Fitting a nanobody to a four helix bundle

The surface this nanobody covers is formed by two helical stretches and a bit of loop on a four helix bundle protein from Chloroflexota. The structures and binding effects described here may be plausible, but all are computed and none is measured.

Target sequence: MLDDAKPIRGYKDLRVYQRSMDLLTPIHQLVLTFPEYEKFALADQMRRAARSVPTNTVEGYSRRSSAKDFKHFLGISMGSANEMVVHLEITHRLGYATYETCATFVEEYDAVGRQLHMLMARWRSDGRPPTSNIEHRASPQ

Starting nanobody: DVQLQESGGGLVQAGGSLRLSCAASGSISIINLVGWWRQAPGKEREFVARILIRGMSRLADSVKGRFTISIDSAENTLALQMNRLKPEDTAVYYCFADQRTPYWGQGTQVTVSS

Backbone model:
């Protein structure tokens, strides 16, 4: 993670928040194309999981003075990102979208997962944000 | 179904720029992924750029920093701005749109002379 030029002044500065919020509209558009019987089934599950990523990230951020609490909620967000990956594999297997479309979304949620992992790994035990550094090449995109 | 038509190709000297456009007709309001692929003579078709509902784009490493992809939803057009063109960018460029099945345009030739 190597964007050490921008300070984190609130949850809106977190890259994972920005990415997971940007994915909400595309996911909404995707699931609108599903068969009607999925409206309150797979489609609803996907909308809920997609929303859960940024909402749990913000919940954890609100509790960031405790690294344990922050990381707990980031773990919930990670679980929801992983659920989306599985839902997208199901979407492809059921023929609701092509492999290329589903793989594209999987790439985005894998990036969300990597961003969550980096944030969890680097958040200081005293509740302060990570100092600017580079460690890491997880998000060149 | 969706019909795609590319335009804007042509001959350009290395270092120059071109802007490709792809006009879509038909039921494109539910398309989730649009992009560009290219095929040089004797090579397989390769990825250039894609965009997932405006603002979420990805470009191939070989064109990052030189190409930009965008959508004008008011006109149902996809654009590829190509700057600092190199001879290795010479190819037929295909517009691509995806939903339950892929739709391809017929392609537009881009030739970059040294």
């Amino acid at each position: 993670m190597l964007d050490d030029a921008k300070p984190i002044r609130g949850y809106k500065d977190l890259r994972v928040y920005q990415r997971s919020m940007d994915l909400l509209t595309p996911i909404h558009q995707l699931v609108l194309t599903f068969p009607e019987y999925e409206k309150f089934a797979l489609a609803d599950q996907m909308r809920r999981a997609a929303r859960s990523v940024p909402t749990n990230t913000v919940e954890g951020y609100s509790r960031r003075s405790s690294a344990k609490d922050f990381k707990h909620f980031l773990g919930i967000s990670m679980g929801s990102a992983n659920e989306m990956v599985v839902h997208l594999e199901i979407t492809h297997r059921l023929g609701y979208a092509t492999y290329e479309t589903c793989a594209t979304f999987v790439e985005e949620y894998d990036a969300v997962g990597r961003q969550l992992h980096m944030l969890m790994a680097r958040w200081r035990s005293d509740g302060r944000p990570p100092t600017s550094n580079i460690e890491h090449r997880a998000s060149p995109q | 179904d969706v019909q795609l038509q590319e335009s804007g190709g042509g001959l350009v000297q290395a270092g120059g720029s071109l802007r490709l456009s792809c006009a879509a007709s038909g039921s494109i309001s539910i398309i989730n992924l649009v992009g560009w692929w290219r095929q040089a003579p004797g090579k397989e078709r390769e990825f250039v750029a894609r965009i997932l509902i405006r603002g979420m784009s990805r470009l191939a490493d070989s064109v990052k920093g030189r190409f930009t992809i965008s959508i004008d939803s008011a006109e149902n057009t996809l654009a590829l701005q190509m700057n600092r063109l190199k001879p290795e960018d010479t190819a037929v460029y295909y517009c691509f749109a995806d939903q339950r099945t892929p739709y391809w345009g017929q392609g537009t030739q881009v030739t970059v002379s040294s």

Residues are numbered sequentially along each chain, not by an antibody scheme. The target offers nonpolar side chains (L23, P26, L30, F105), threonines (T25, T33, T98, T101, T104) and acids (D22, E100, E107, E108). Each trial makes replacements in the template, meaning the best design so far.

Trial 1. Problem: The binder gets N to S at position 32 in CDR1 and L to E at position 52 in CDR2. N32 rests against the target's L30 and hydrogen-bonds to its backbone, while L52 lies on the target's P26, T104 and F105. For binding, keep or toss? Solution: Toss; predicted binding is far worse. The model finds no reliable placement for the binder. Burying a charge against proline and phenylalanine is a likely cost, but the two replacements cannot be judged separately.

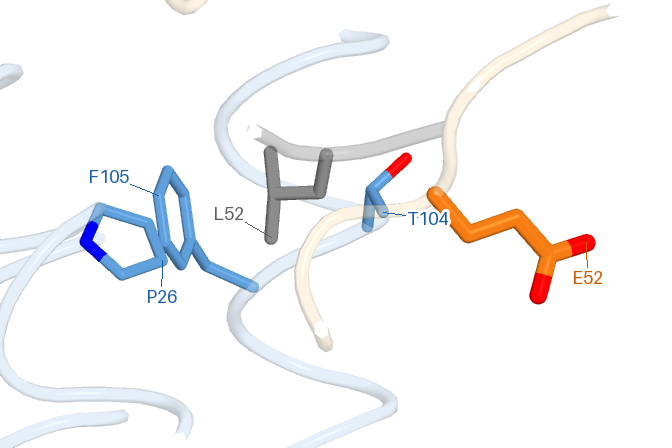
L to E at binder position 52 beside target P26, T104 and F105, with the old side chain gray, the new one orange and target residues blue. These views use one predicted model apiece and draw its polar contacts as dashes; the text follows the consensus of the predictions, so the two can differ.

Trial 2. Problem: After N to H at position 32, where the asparagine touches the target's L30 and bonds to its backbone, how well does this binder bind? Solution: Probably better than before. H32 gives up the hydrogen bond but lies against the target's L30, T33 and T101. Its broad ring seems to fill the space between the two helical stretches more fully while staying polar enough for the threonines. The template now carries H32.

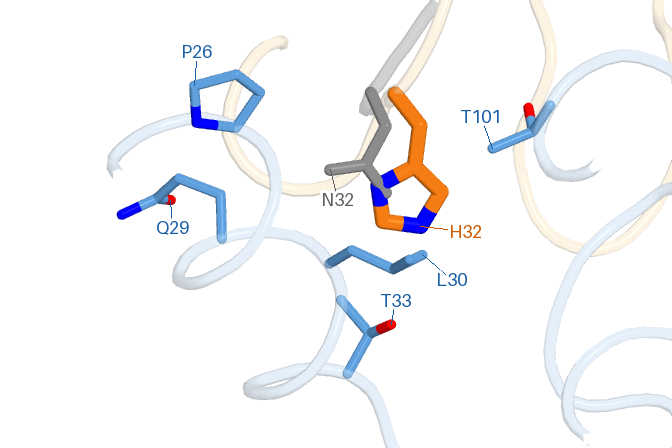
N to H at binder position 32, with target P26, Q29, L30, T33 and T101.

Trial 3. Problem: The binder's G55, in CDR2, only grazes the target's D22 and P26. What happens to binding with G to T at position 55? Solution: It probably deteriorates sharply, and no dependable bound arrangement emerges. Glycine takes little room and allows backbone angles that a branched threonine resists, so the loop may need it for its shape.

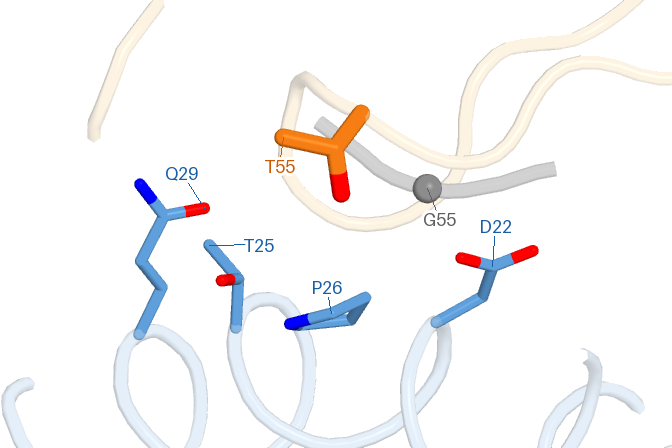
G to T at binder position 55, with target D22, T25, P26 and Q29.

Trial 4. Problem: CDR3 gets D to S at position 98 and P to S at position 102. The binder's D98 sits against the target's T98 and hydrogen-bonds to both T98 and T101, while its P102 just brushes that same T98. Keep or toss? Solution: Keep; binding is predicted to improve. S98 retains both hydrogen bonds, and S102 adds one to the target's E100. The new bond may help, as may removing a negative charge near an acidic surface, though neither replacement can claim the gain alone. Both serines join H32 in the template.

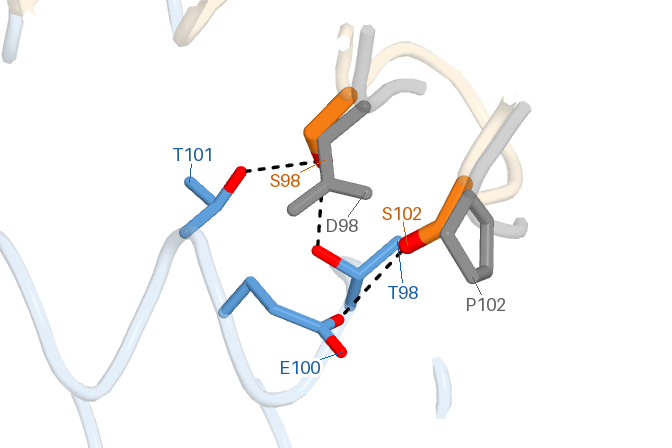
D to S at binder position 98 and P to S at position 102, with target T98, E100 and T101.

Trial 5. Problem: The binder's Q99, in CDR3, makes only glancing contact with the target's T98. After Q to K at position 99, how well does it bind? Solution: Probably much less well. The model cannot place the binder with confidence. A lysine might seem suited to an acidic target, and the old residue's slight contact does not explain the loss.

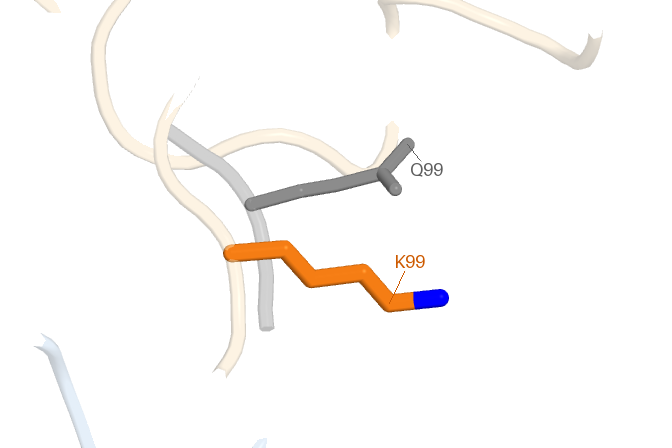
Q to K at binder position 99, with no target residue near enough to be drawn.

Trial 6. Problem: What happens to binding when the template, now with its two CDR3 serines, carries G to T at position 55? The glycine lightly touches the target's D22 and P26. Solution: Binding probably falls steeply again. T55 only skims the target's P26. The binder's H32 gains a hydrogen bond to target T33 and contact with A97, and its I53 settles on P26. However, binder L33, R54 and M56 lose their contacts with target T104, T25 and D22, respectively. Such scattered changes suggest that reshaping CDR2 shifts the whole fit.

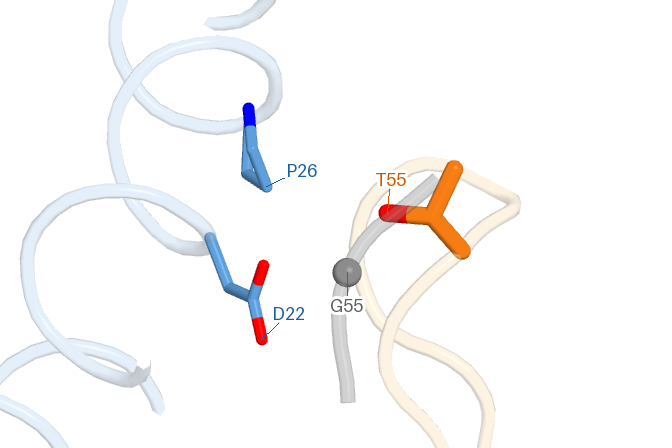
G to T at binder position 55, with target D22 and P26.

Trial 7. Problem: G to T at position 55 comes together with Q to K at position 99. The glycine grazes the target's D22 and P26, and the glutamine grazes its T98. Keep or toss? Solution: Toss; modelled binding is far worse. T55 brushes the target's P26 and Q29, and K99 forms a backbone-to-backbone hydrogen bond with its T98, which needs no lysine side chain. Binder H32 and I53 gain contacts, but I30 leaves target T33, L33 leaves T104, and R50 loses its salt bridge to E107. Each replacement is unfavorable alone, and neither appears to rescue the other.

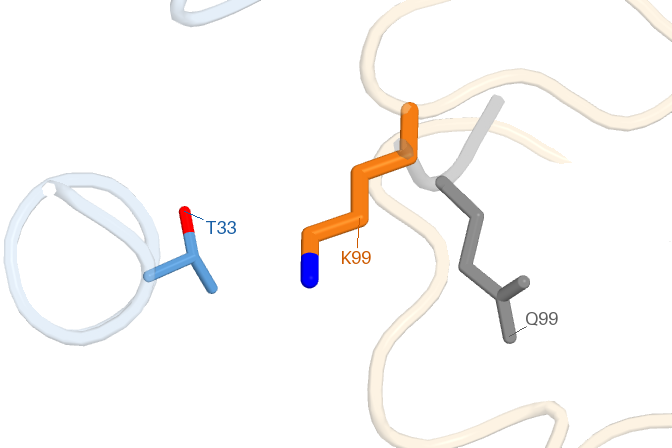
Q to K at binder position 99, with target T33.

Trial 8. Problem: The binder's S102 hydrogen-bonds to the target's E100. After S to Y at position 102, how well does it bind? Solution: Probably far less well. Y102 lies against the target's T98 and E100 and bonds to the backbone of E100, while binder Q99 gains a backbone bond to T98. These added contacts do not account for the drop. One possibility is that the large ring fits only at some cost to the shape of CDR3, which a small serine avoids.

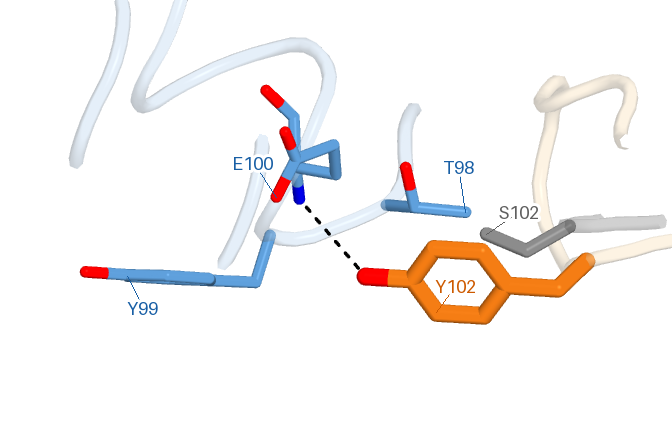
S to Y at binder position 102, with target T98, Y99 and E100.

Trial 9. Problem: The binder's I53, in CDR2, makes marginal contact with the target's P26. What happens to binding with I to G at position 53? Solution: It probably weakens. G53 skims the target's P26 and Q29, and binder H32 gains a hydrogen bond to T33. But the binder's R50 loses its salt bridge to E107, and its R54 comes away from T25. The isoleucine may brace the loop so that its neighbors reach their partners.

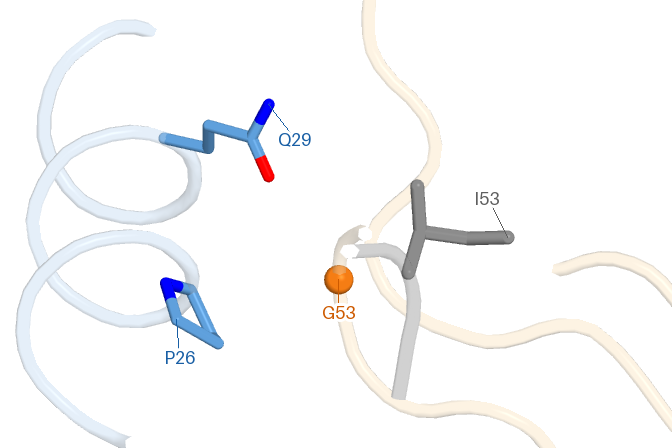
I to G at binder position 53, with target P26 and Q29.

Trial 10. Problem: The binder's I30, in CDR1, rests on the target's T33. With I to N at position 30, is it keep or toss? Solution: Keep; predicted binding improves. N30 rests on the same threonine, so the contacts offer no clear reason. A polar amide may simply suit this edge of the site better than a greasy side chain. N30 is carried forward in the template.

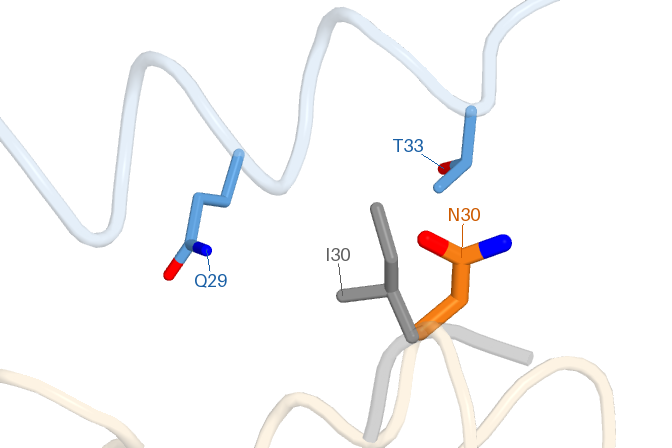
I to N at binder position 30, with target Q29 and T33.

Trial 11. Problem: After I to G at position 53 and Q to K at position 99, how well does the binder bind? The old residues barely reach the target's P26 and T98, respectively. Solution: Probably much less well. G53 brushes the target's P26 and Q29, and K99 its A97 and T98. Binder H32 gains the bond to T33, while R54 again loses T25. The large drop is consistent with the earlier results for each replacement alone.

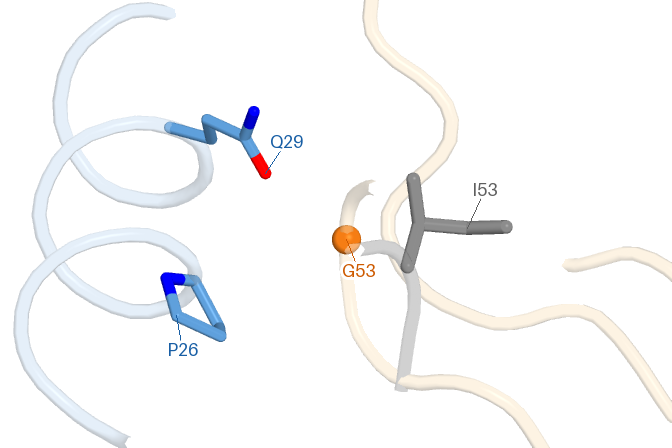
I to G at binder position 53, with target P26 and Q29.

Trial 12. Problem: The binder's R50 lies on the target's T104 and forms salt bridges with E107 and E108, while its R54 lies on T25. What happens to binding with R to H at position 50 and R to T at position 54? Solution: It probably deteriorates greatly. H50 touches and hydrogen-bonds to the target's T104 but makes neither salt bridge, and T54 rests on P26 instead of T25. Binder F96 and S102 also lose hold of the target's E100. A short, mostly neutral histidine is likely a poor partner for two glutamates, although position 54 may share the blame.

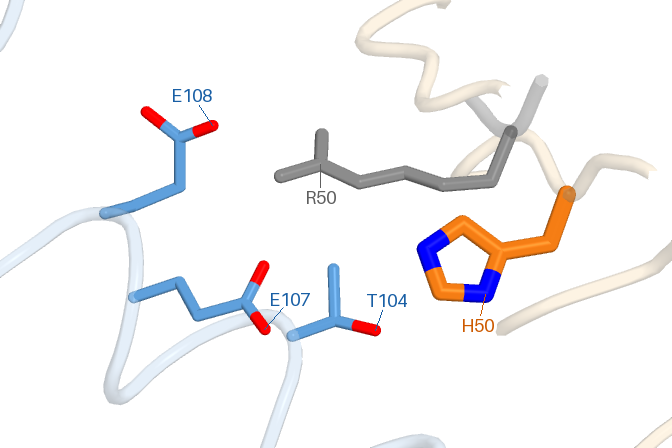
R to H at binder position 50, with target T104, E107 and E108.

Trial 13. Problem: The binder gets L to T at position 33 and R to Y at position 54. Its L33 sits against the target's E100 and T104, and its R54 against T25. Keep or toss? Solution: Toss; computed binding is far worse, with no trustworthy placement on the target. Threonine may be too short to cover what leucine does, and tyrosine exchanges a flexible positive side chain for a stiff ring. Either or both could be responsible.

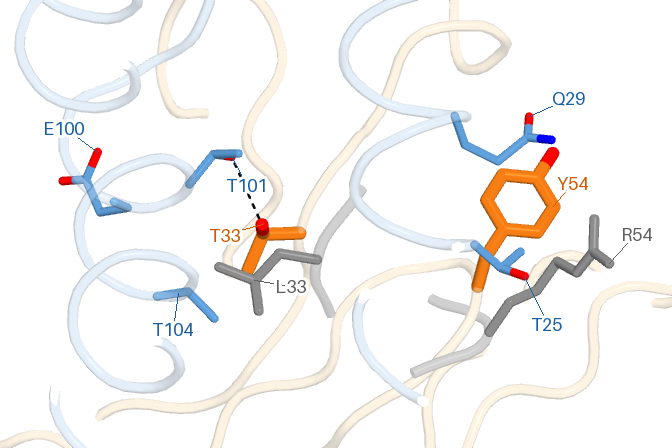
R to Y at binder position 54 and L to T at position 33, with target T25, Q29, E100, T101 and T104.

Trial 14. Problem: After G to N at position 55 and S to G at position 98, how well does the binder bind? G55 grazes the target's D22 and P26, and S98 hydrogen-bonds to its T98 and T101. Solution: Probably far less well. N55 has no lasting target contact, G98 only skims the two threonines, and binder N30 leaves target T33. Losing the serine hydroxyl and its bonds is a plausible cause, but so is putting a side chain at position 55.

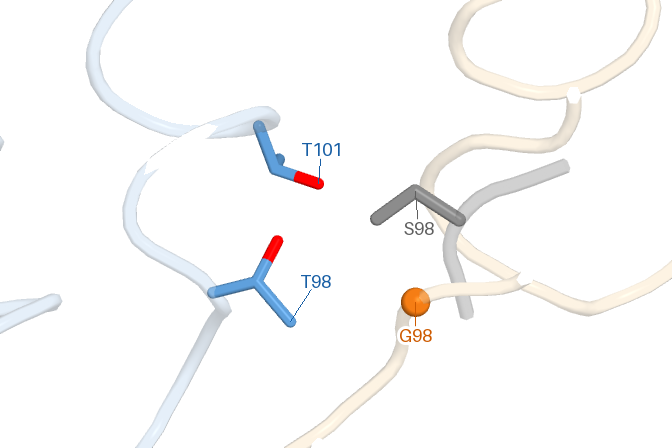
S to G at binder position 98, with target T98 and T101.

Trial 15. Problem: What happens to binding when the template, now with N30, carries I to G at position 53 alone? The isoleucine just touches the target's P26. Solution: Binding probably declines. G53 brushes the target's P26 and Q29. Binder H32 gains a bond to T33 and contact with A97, and binder R100 bonds to the backbone of T33. Yet the binder's R50 again loses E107 and its R54 loses T25, which supports the idea that I53 holds CDR2 in position.

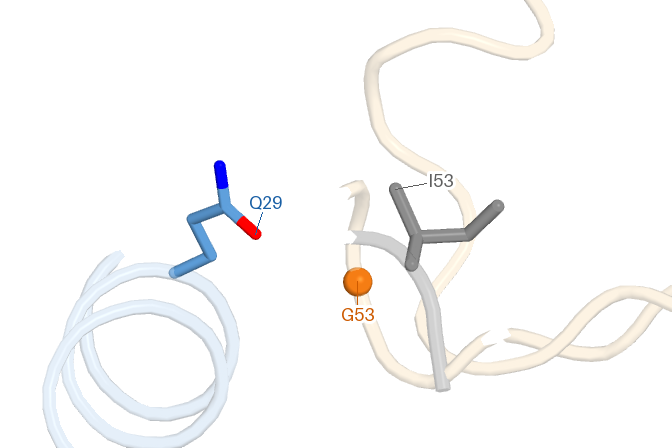
I to G at binder position 53, with target Q29.

The best design overall is the template from trial 10, carrying I to N at position 30, N to H at position 32, D to S at position 98 and P to S at position 102. It is predicted to bind far better than the starting nanobody, and its interface is modelled with confidence.

Final sequence: DVQLQESGGGLVQAGGSLRLSCAASGSISNIHLVGWWRQAPGKEREFVARILIRGMSRLADSVKGRFTISIDSAENTLALQMNRLKPEDTAVYYCFASQRTSYWGQGTQVTVSS

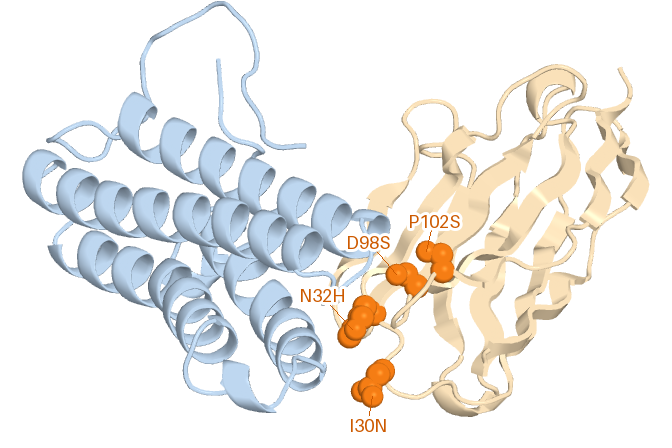
The whole final complex, with the target pale blue, the binder pale orange and the side chains that differ from the start as orange spheres.

What does this target want from a binder? In CDR1, the predictions favor a polar asparagine at position 30 beside target T33, and a histidine ring at 32 against L30, T33 and T101. In CDR3, they favor the pair of small serines at 98 and 102, bonding to target T98, T101 and E100. The favored designs also retain nonpolar cover, with binder L33 on target E100 and T104, L52 on T104 and F105, M56 on D22, L23 and E108, and F96 on E100. Their arginines stay too: R50 pairs with target E107 and E108, R58 pairs with E107, and R54 rests on T25. Support for these retained residues comes only from contacts or paired replacements.

The predictions weigh against threonine in place of the binder's G55, glycine at 53, lysine at 99 and tyrosine at 102. Less certainly, they discourage a charge at 52 or giving up the arginine at 50. Residues that hardly touch the target can still matter greatly, and extra contacts do not by themselves mean better predicted binding.